Student: The target is Mu-like prophage protein gp45: MWLMNYITKNSITAPKAERGGVKSSGNTVSVDSSEEHRGIKCCVPYGFASVVPVGESAVVLPLANGEVSLGVLAKNVGLDEGEVMLSSKGGASIVLKNDGRVLINGKAV

The starting nanobody is: QLQLVESGGGLVQAGGSMRLSCAASRNIEKYQVGWHRQAPGKQRELVAKIGVFGTFYADSVKGRFTISRDNTKNTVYLQMNSLKVEDTAVYYCAAQKPTEEPTYWGQGTQVTVSS

Modelled complex:
Amino acid sequence: MWLMNYITKNSITAPKAERGGVKSSGNTVSVDSSEEHRGIKCCVPYGFASVVPVGESAVVLPLANGEVSLGVLAKNVGLDEGEVMLSSKGGASIVLKNDGRVLINGKAV
Amino acid sequence: QLQLVESGGGLVQAGGSMRLSCAASRNIEKYQVGWHRQAPGKQRELVAKIGVFGTFYADSVKGRFTISRDNTKNTVYLQMNSLKVEDTAVYYCAAQKPTEEPTYWGQGTQVTVSS
């Protein structure tokens, strides 16, 4: 099919998502991967806010107009399947257990 | 039950260095492990903490103390540099798994910094 051959022949190679280390963090992040990506905003659910620590492994996604971070690679925190955790760098935590308990800093409430 | 044993305390001159060790009876990789200290007549205070997501330092020790963990030895260390007389206290190791109760405490080790 001529049109399909034309489209395929003239395809533009799109940039791929990259993974790299967070080098600075604040309102935006810089991520060092194949090159340094600066001034990147993090894509988060509405109403959620966090500041990613330097040294985390972040994913950078190119867009048609700029780029965003999709977040950082998950850490193994020893949760059972179905459990949920929020934690800060300093170790404050909220854990939702499968038996319905909510633990705040390890104490059921 | 998790048992914690602190060691490495003693007498040191101001400006000196000392390393405390907290040996655990089993694997502590998923635990929050902290060093707390209590000076005579004062409340116990958190000094430093290490967990899966990173570390915390009290302002009074930032830049002087370093917490680290060796999971192959089930041991957490507190490297204390540029020691001050104000650092004199009993130092306690505490471990808490965020997904479980309770908190486990060691018996403490005395650190005395002389001028």
């Amino acid at each position: 099919m001529w049109l399909m051959n034309y489209i395929t022949k003239n395809s533009i190679t799109a940039p791929k998502a990259e993974r790299g280390g967070v080098k600075s963090s604040g309102n935006t992040v810089s991520v060092d991967s194949s090159e340094e990506h600066r001034g990147i905003k993090c894509c988060v659910p509405y109403g959620f806010a966090s500041v990613v620590p330097v040294g985390e492994s972040a994913v950078v996604l190119p867009l048609a107009n700029g780029e965003v971070s999709l977040g950082v690679l998950a850490k193994n925190v020893g949760l059972d399947e179905g459990e949920v955790m929020l934690s800060s760098k300093g170790g404050a935590s909220i854990v939702l257990k499968n038996d319905g308990r909510v633990l705040i800093n390890g104490k059921a409430v | 039950q998790l048992q914690l044993v602190e060691s490495g305390g003693g007498l040191v001159q101001a400006g000196g260095s000392m390393r405390l060790s907290c040996a655990a009876s089993r694997n502590i990789e998923k635990y929050q492990v902290g060093w707390h200290r209590q000076a005579p007549g004062k409340q116990r205070e958190l000094v430093a903490k290490i967990g899966v997501f990173g570390t915390f330092y009290a302002d009074s020790v930032k830049g002087r103390f370093t917490i680290s963990r060796d999971n192959t030895k089930n041991t957490v260390y507190l490297q204390m540099n540029s020691l001050k007389v104000e650092d004199t206290a009993v130092y306690y190791c505490a471990a808490q798994k965020p997904t479980e109760e309770p908190t486990y405490w060691g018996q403490g080790t005395q650190v005395t910094v002389s001028s």

Tutor: Every structure and outcome here reflects a computer prediction of the interface, not a laboratory measurement.

Student: The first step is K30V in CDR1, numbering sequentially along each chain. What happens?

Tutor: The lysine lies against target N76, V77 and G78, hydrogen bonding to the N76 backbone. The mutation is predicted to improve binding and enters the working design. Valine touches the same loop without that bond, while binder F53 loses target M85. Shedding a positive charge near target K75 may help.

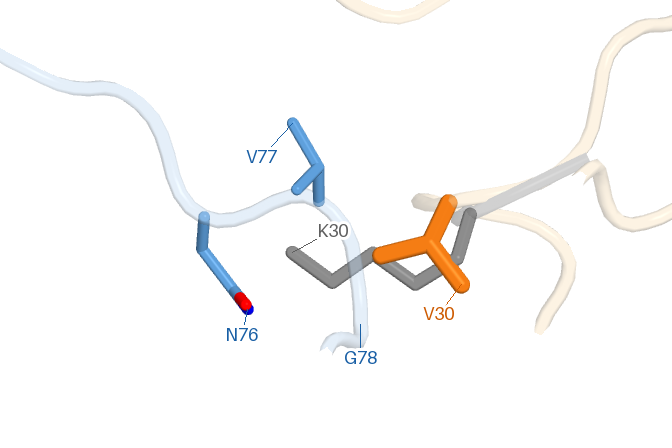
K30V beside target N76, V77 and G78, with the old side chain gray, the new one orange and target residues blue. Throughout, dashed lines are the polar contacts of just the one model drawn; only those that persist from model to model count as bonds in the text.

Student: What about Q32L in CDR1 with T99M in CDR3?

Tutor: Q32 grazes target G90 and G91; T99 touches target V95 and hydrogen bonds through its backbone to target K97. The pair is far inferior by the score and is dropped. Leucine rests on G91, while methionine trades both threonine contacts for target L79, possibly a costly exchange.

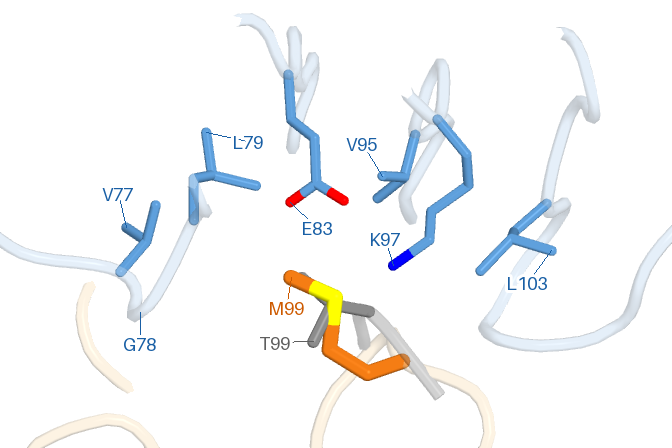
T99M near target L79, V95 and K97.

Student: And T55A in CDR2?

Tutor: Threonine only brushes target K89 and G90. The mutation is predicted to be harmless, but is not kept. Alanine still skims K89, and binder F56 settles against G90, so the threonine probably contributes little.

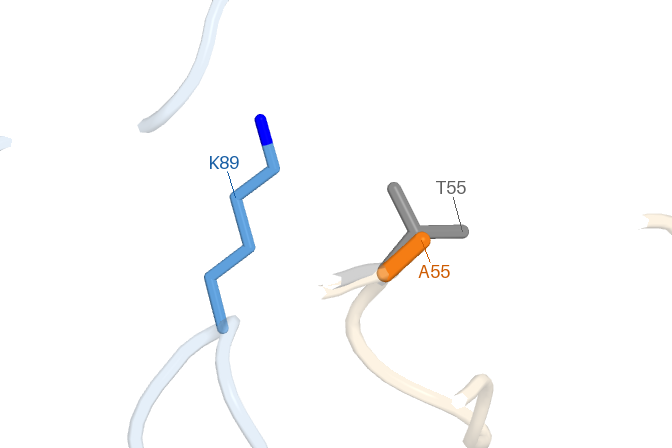
T55A beside target K89.

Student: How do Q32V and P98Y fare together?

Tutor: Q32 lightly touches target G90 and G91, and P98 in CDR3 skims target M85, S93, V95, L103 and G106. This variant is expected to be a weaker binder and is set aside. Valine has no lasting contact; tyrosine meets target V77 and M85. Binder F56, Q96 and T99 gain contacts too, so the contacts do not explain the decline.

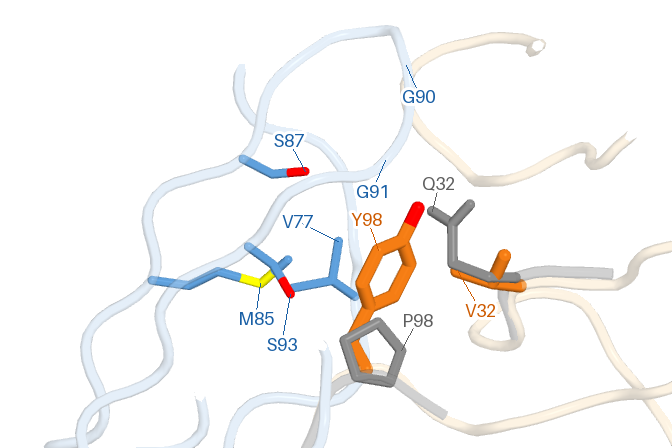
P98Y and Q32V with target V77, M85, G90 and G91.

Student: What does Q32L do alone?

Tutor: It replaces the same glancing contact with target G90 and G91. Predicted binding is about unchanged, and glutamine stays. Leucine again rests on G91, which suggests that T99M, alone or in combination, accounts for the second step's loss.

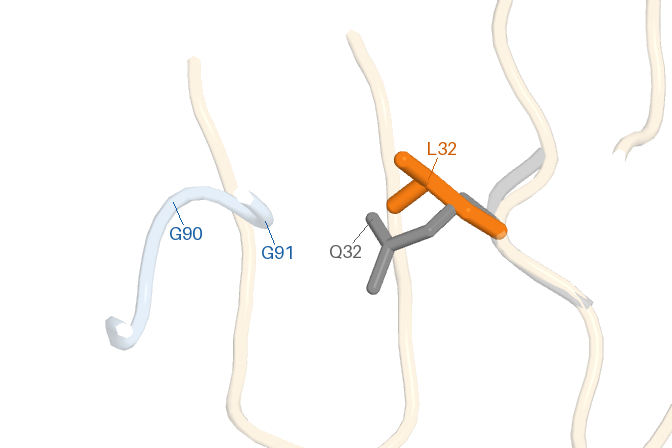
Q32L beside target G90 and G91.

Student: Next come F56Y in CDR2 and K97R in CDR3.

Tutor: Binder F56 grazes target G90, and binder K97 grazes target G78. By the score, the pair is level with the working design and is not adopted. Tyrosine's contact remains faint, and arginine hydrogen bonds to the G78 backbone, perhaps merely replacing a bond to water.

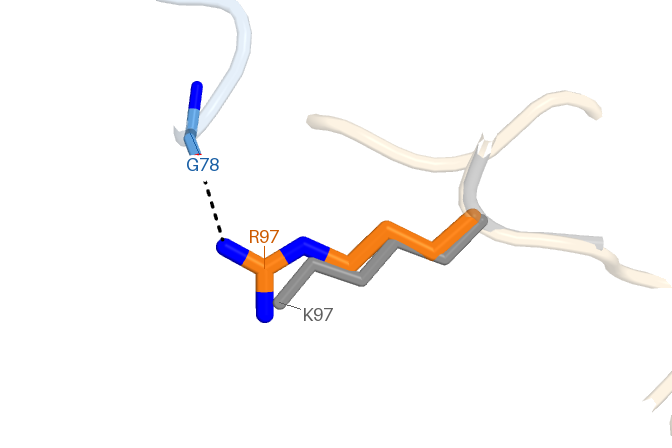
Binder K97R beside target G78.

Student: What about T103V in CDR3?

Tutor: This threonine has no persistent contact with the target. The mutation is predicted to be helpful and joins the working design. Valine makes no steady contact either, but binder Q96 gains a hydrogen bond to the target G106 backbone. The effect may be indirect, through the shape of CDR3.

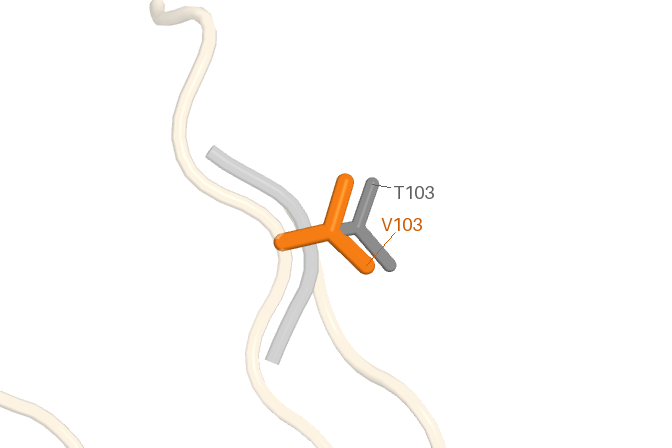
T103V, with no target residue close enough to draw.

Student: And F56Y by itself?

Tutor: Phenylalanine just reaches target G90. The change is predicted to be harmless, though it is not carried forward. Tyrosine sits more fully against G90, apparently to little benefit.

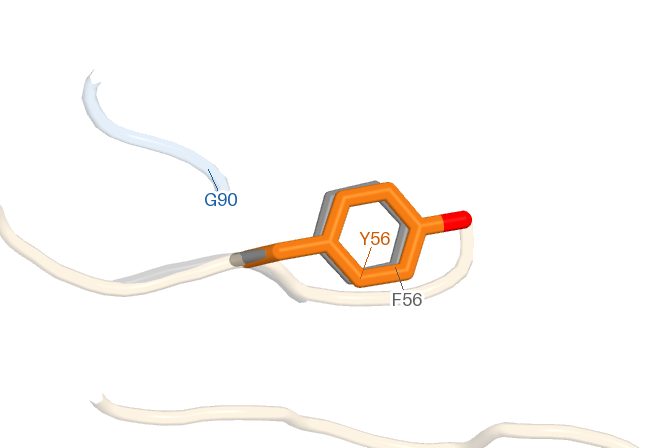
F56Y beside target G90.

Student: How does P98N do?

Tutor: Proline rests against target M85. Replacing it is predicted to impair binding severely, so it stays. Asparagine hydrogen bonds to target S93 instead. Binder Q32 and F53 gain contacts, but Q96 loses its bond to target G106, and E101 its packing against target A108. Proline's rigid ring may hold CDR3 in place, which would also fit the step containing P98Y.

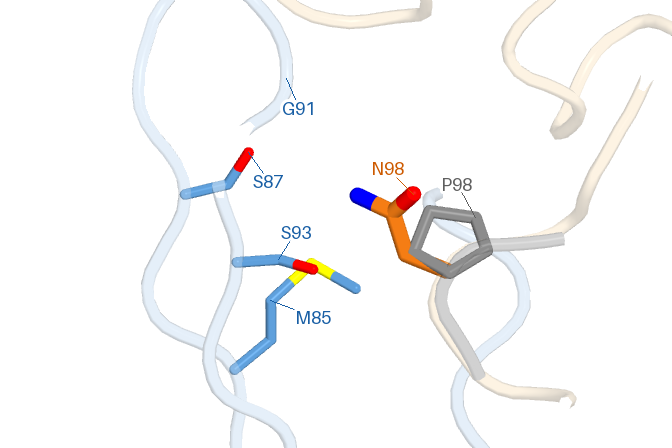
P98N among target M85, S87, G91 and S93.

Student: What happens with V52W in CDR2?

Tutor: Valine sits against target K75 and V77. The variant is inferior by the score and is discarded. Tryptophan spreads over target V77, G78, L79 and M85, and binder Q32 and F53 gain contacts, but V30 loses its hold on the target loop. The large ring probably displaces it.

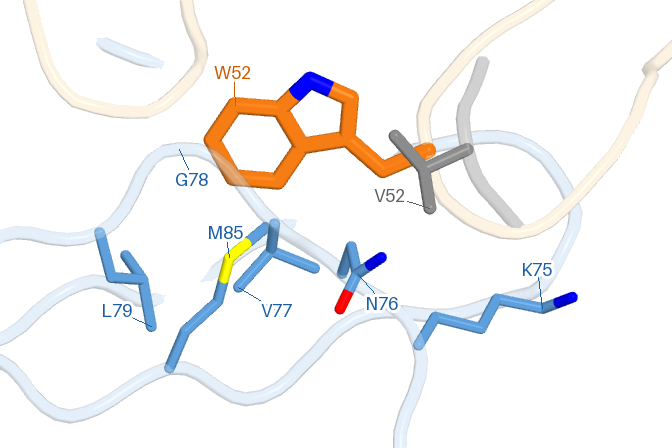
V52W with target K75, V77, G78, L79 and M85.

Student: And V30Y?

Tutor: Valine lies along target N76, V77 and G78. Binding is expected to be similar, and valine remains. Tyrosine covers the same residues and hydrogen bonds to N76, while binder Q96 loses its bond to target G106. This position seems to accept uncharged side chains of quite different sizes.

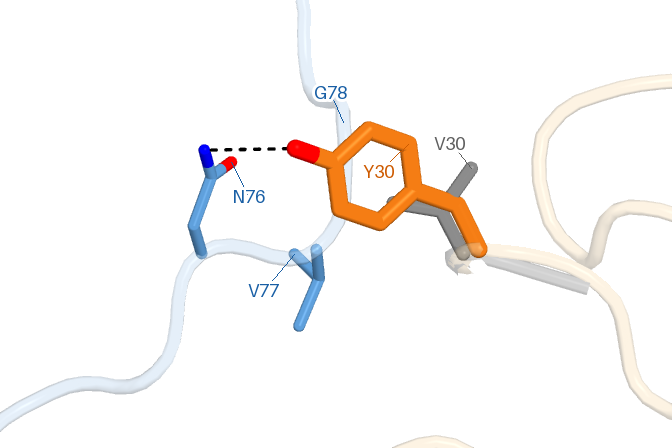
V30Y beside target N76, V77 and G78.

Student: What does E101Y do in CDR3?

Tutor: Glutamate lies against target A108 and hydrogen bonds to its backbone. The mutation is predicted to be very harmful and is rejected. Tyrosine leans on target K107 instead, and binder Q96 loses its bond, although Q32 gains one to target G91. Losing the A108 anchor, and a negative charge near target R101, probably matters.

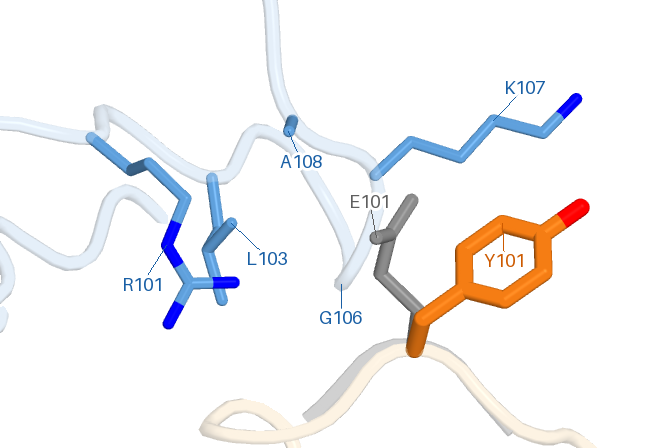
Binder E101Y near target R101, K107 and A108.

Student: How about E101S?

Tutor: It removes the same glutamate from beside target A108. This variant is expected to be a weaker binder, so glutamate stays. Serine bonds to the target G106 backbone, while binder Q96 stops doing so. With both large and small replacements faring poorly, glutamate's charge and reach look important.

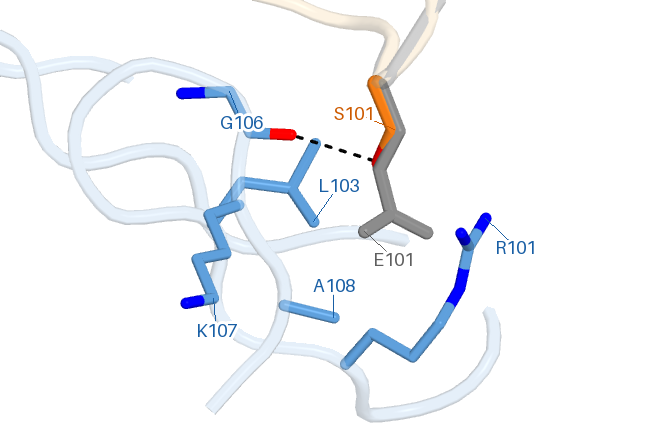
Binder E101S near target R101, G106 and A108.

Student: Next are T99S and P102E, both in CDR3.

Tutor: T99 now touches target L79 and V95, with its backbone bonded to target K97; P102 has no stable contact. The pair is superior by the score, and both enter the working design. Serine keeps only the backbone bond, E102 makes no lasting contact, and binder Q32 gains packing and a hydrogen bond at target G91. The loop may seat better, but neither mutation can be credited alone.

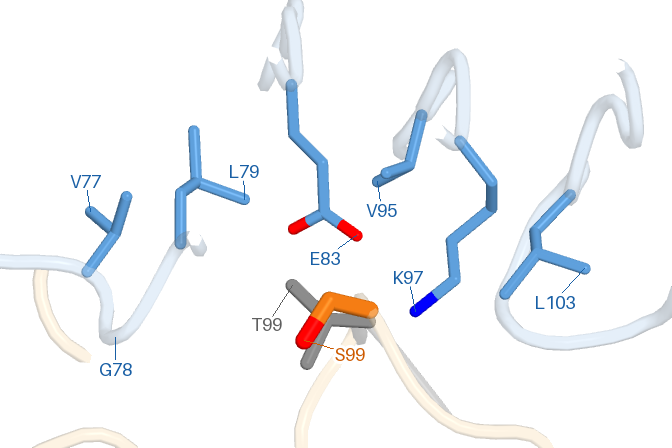
T99S near target L79, V95 and K97.

Student: What about G54D in CDR2 with S99P?

Tutor: G54 brushes target K89, and S99 makes the backbone bond to target K97. Together the mutations are predicted to impair binding greatly, and are dropped. No reliable bound arrangement emerges, so there are no new contacts to read. Either removing glycine or adding proline could strain a loop.

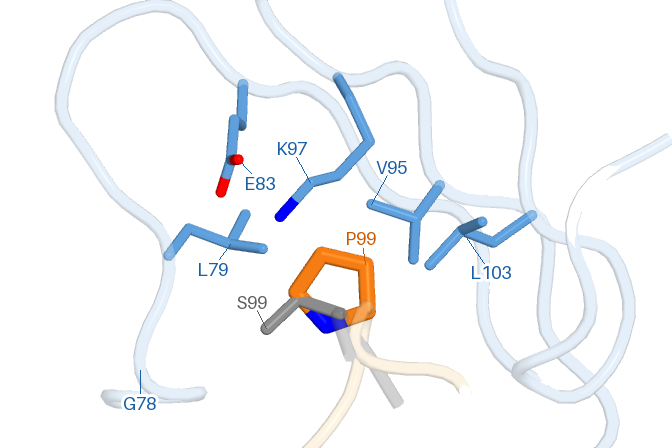
S99P laid onto the earlier design's pose, near target L79, V95 and K97.

Student: And G54N alone?

Tutor: Again, the glycine only skims target K89. This variant is expected to be a much weaker binder and is not kept. Asparagine grazes target K89, G90 and G91, while binder Q32 and F56 lose their grip on G91 and G90, respectively. Glycine's smallness or backbone freedom seems necessary, which could also explain the preceding step.

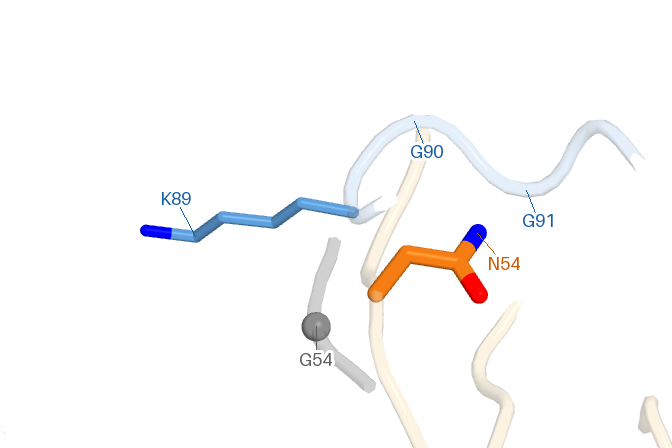
G54N beside target K89, G90 and G91.

Student: How does V52I fare?

Tutor: Valine contacts target K75 and V77. The mutation is predicted to be harmful, so valine stays. Isoleucine touches the same residues, so the contacts offer no explanation, though alongside V52W the result suggests limited room.

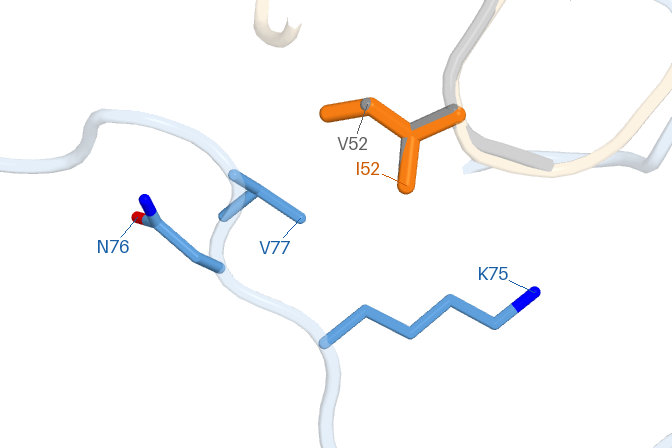
V52I beside target K75, N76 and V77.

Student: Which design comes out best?

Tutor: The one carrying K30V, T99S, P102E and T103V. It is far superior to the start by the score, with moderate confidence in its predicted interface. Its sequence is: QLQLVESGGGLVQAGGSMRLSCAASRNIEVYQVGWHRQAPGKQRELVAKIGVFGTFYADSVKGRFTISRDNTKNTVYLQMNSLKVEDTAVYYCAAQKPSEEEVYWGQGTQVTVSS

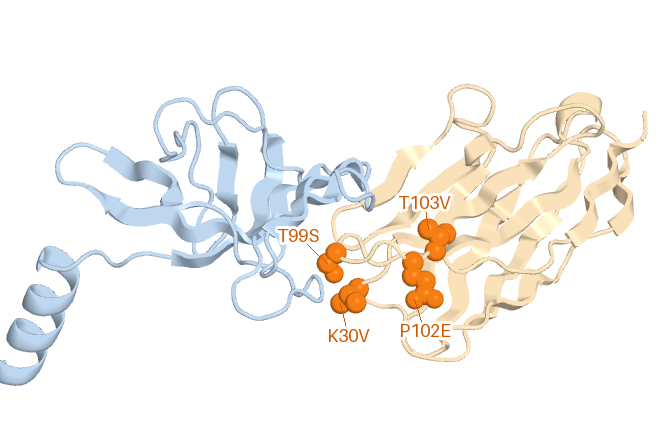
The whole final complex, with the target pale blue, the binder pale orange and side chains that differ from the start as orange spheres.

Student: So what does this target want from a binder?

Tutor: The predictions favor uncharged packing around target V77: valine or tyrosine at binder position 30, and a compact valine at 52. Binder F53, never varied, extends that patch to target M85 and S87. They also favor glycine at 54, with binder Q32 and F56 meeting target G91 and G90.

In CDR3, they favor P98 against target M85, a small residue at 99 with its backbone bonded to target K97, and Q96 bonded to target G106. Acidic side chains meet basic ones: binder E100 forms a salt bridge with target K97, and binder E101 forms one with target R101 while holding the A108 backbone.

They argue against enlarging position 52, adding a side chain at 54, replacing P98 or E101, and probably methionine at 99. Above all, they disfavor gaining a new contact at the expense of these existing ones.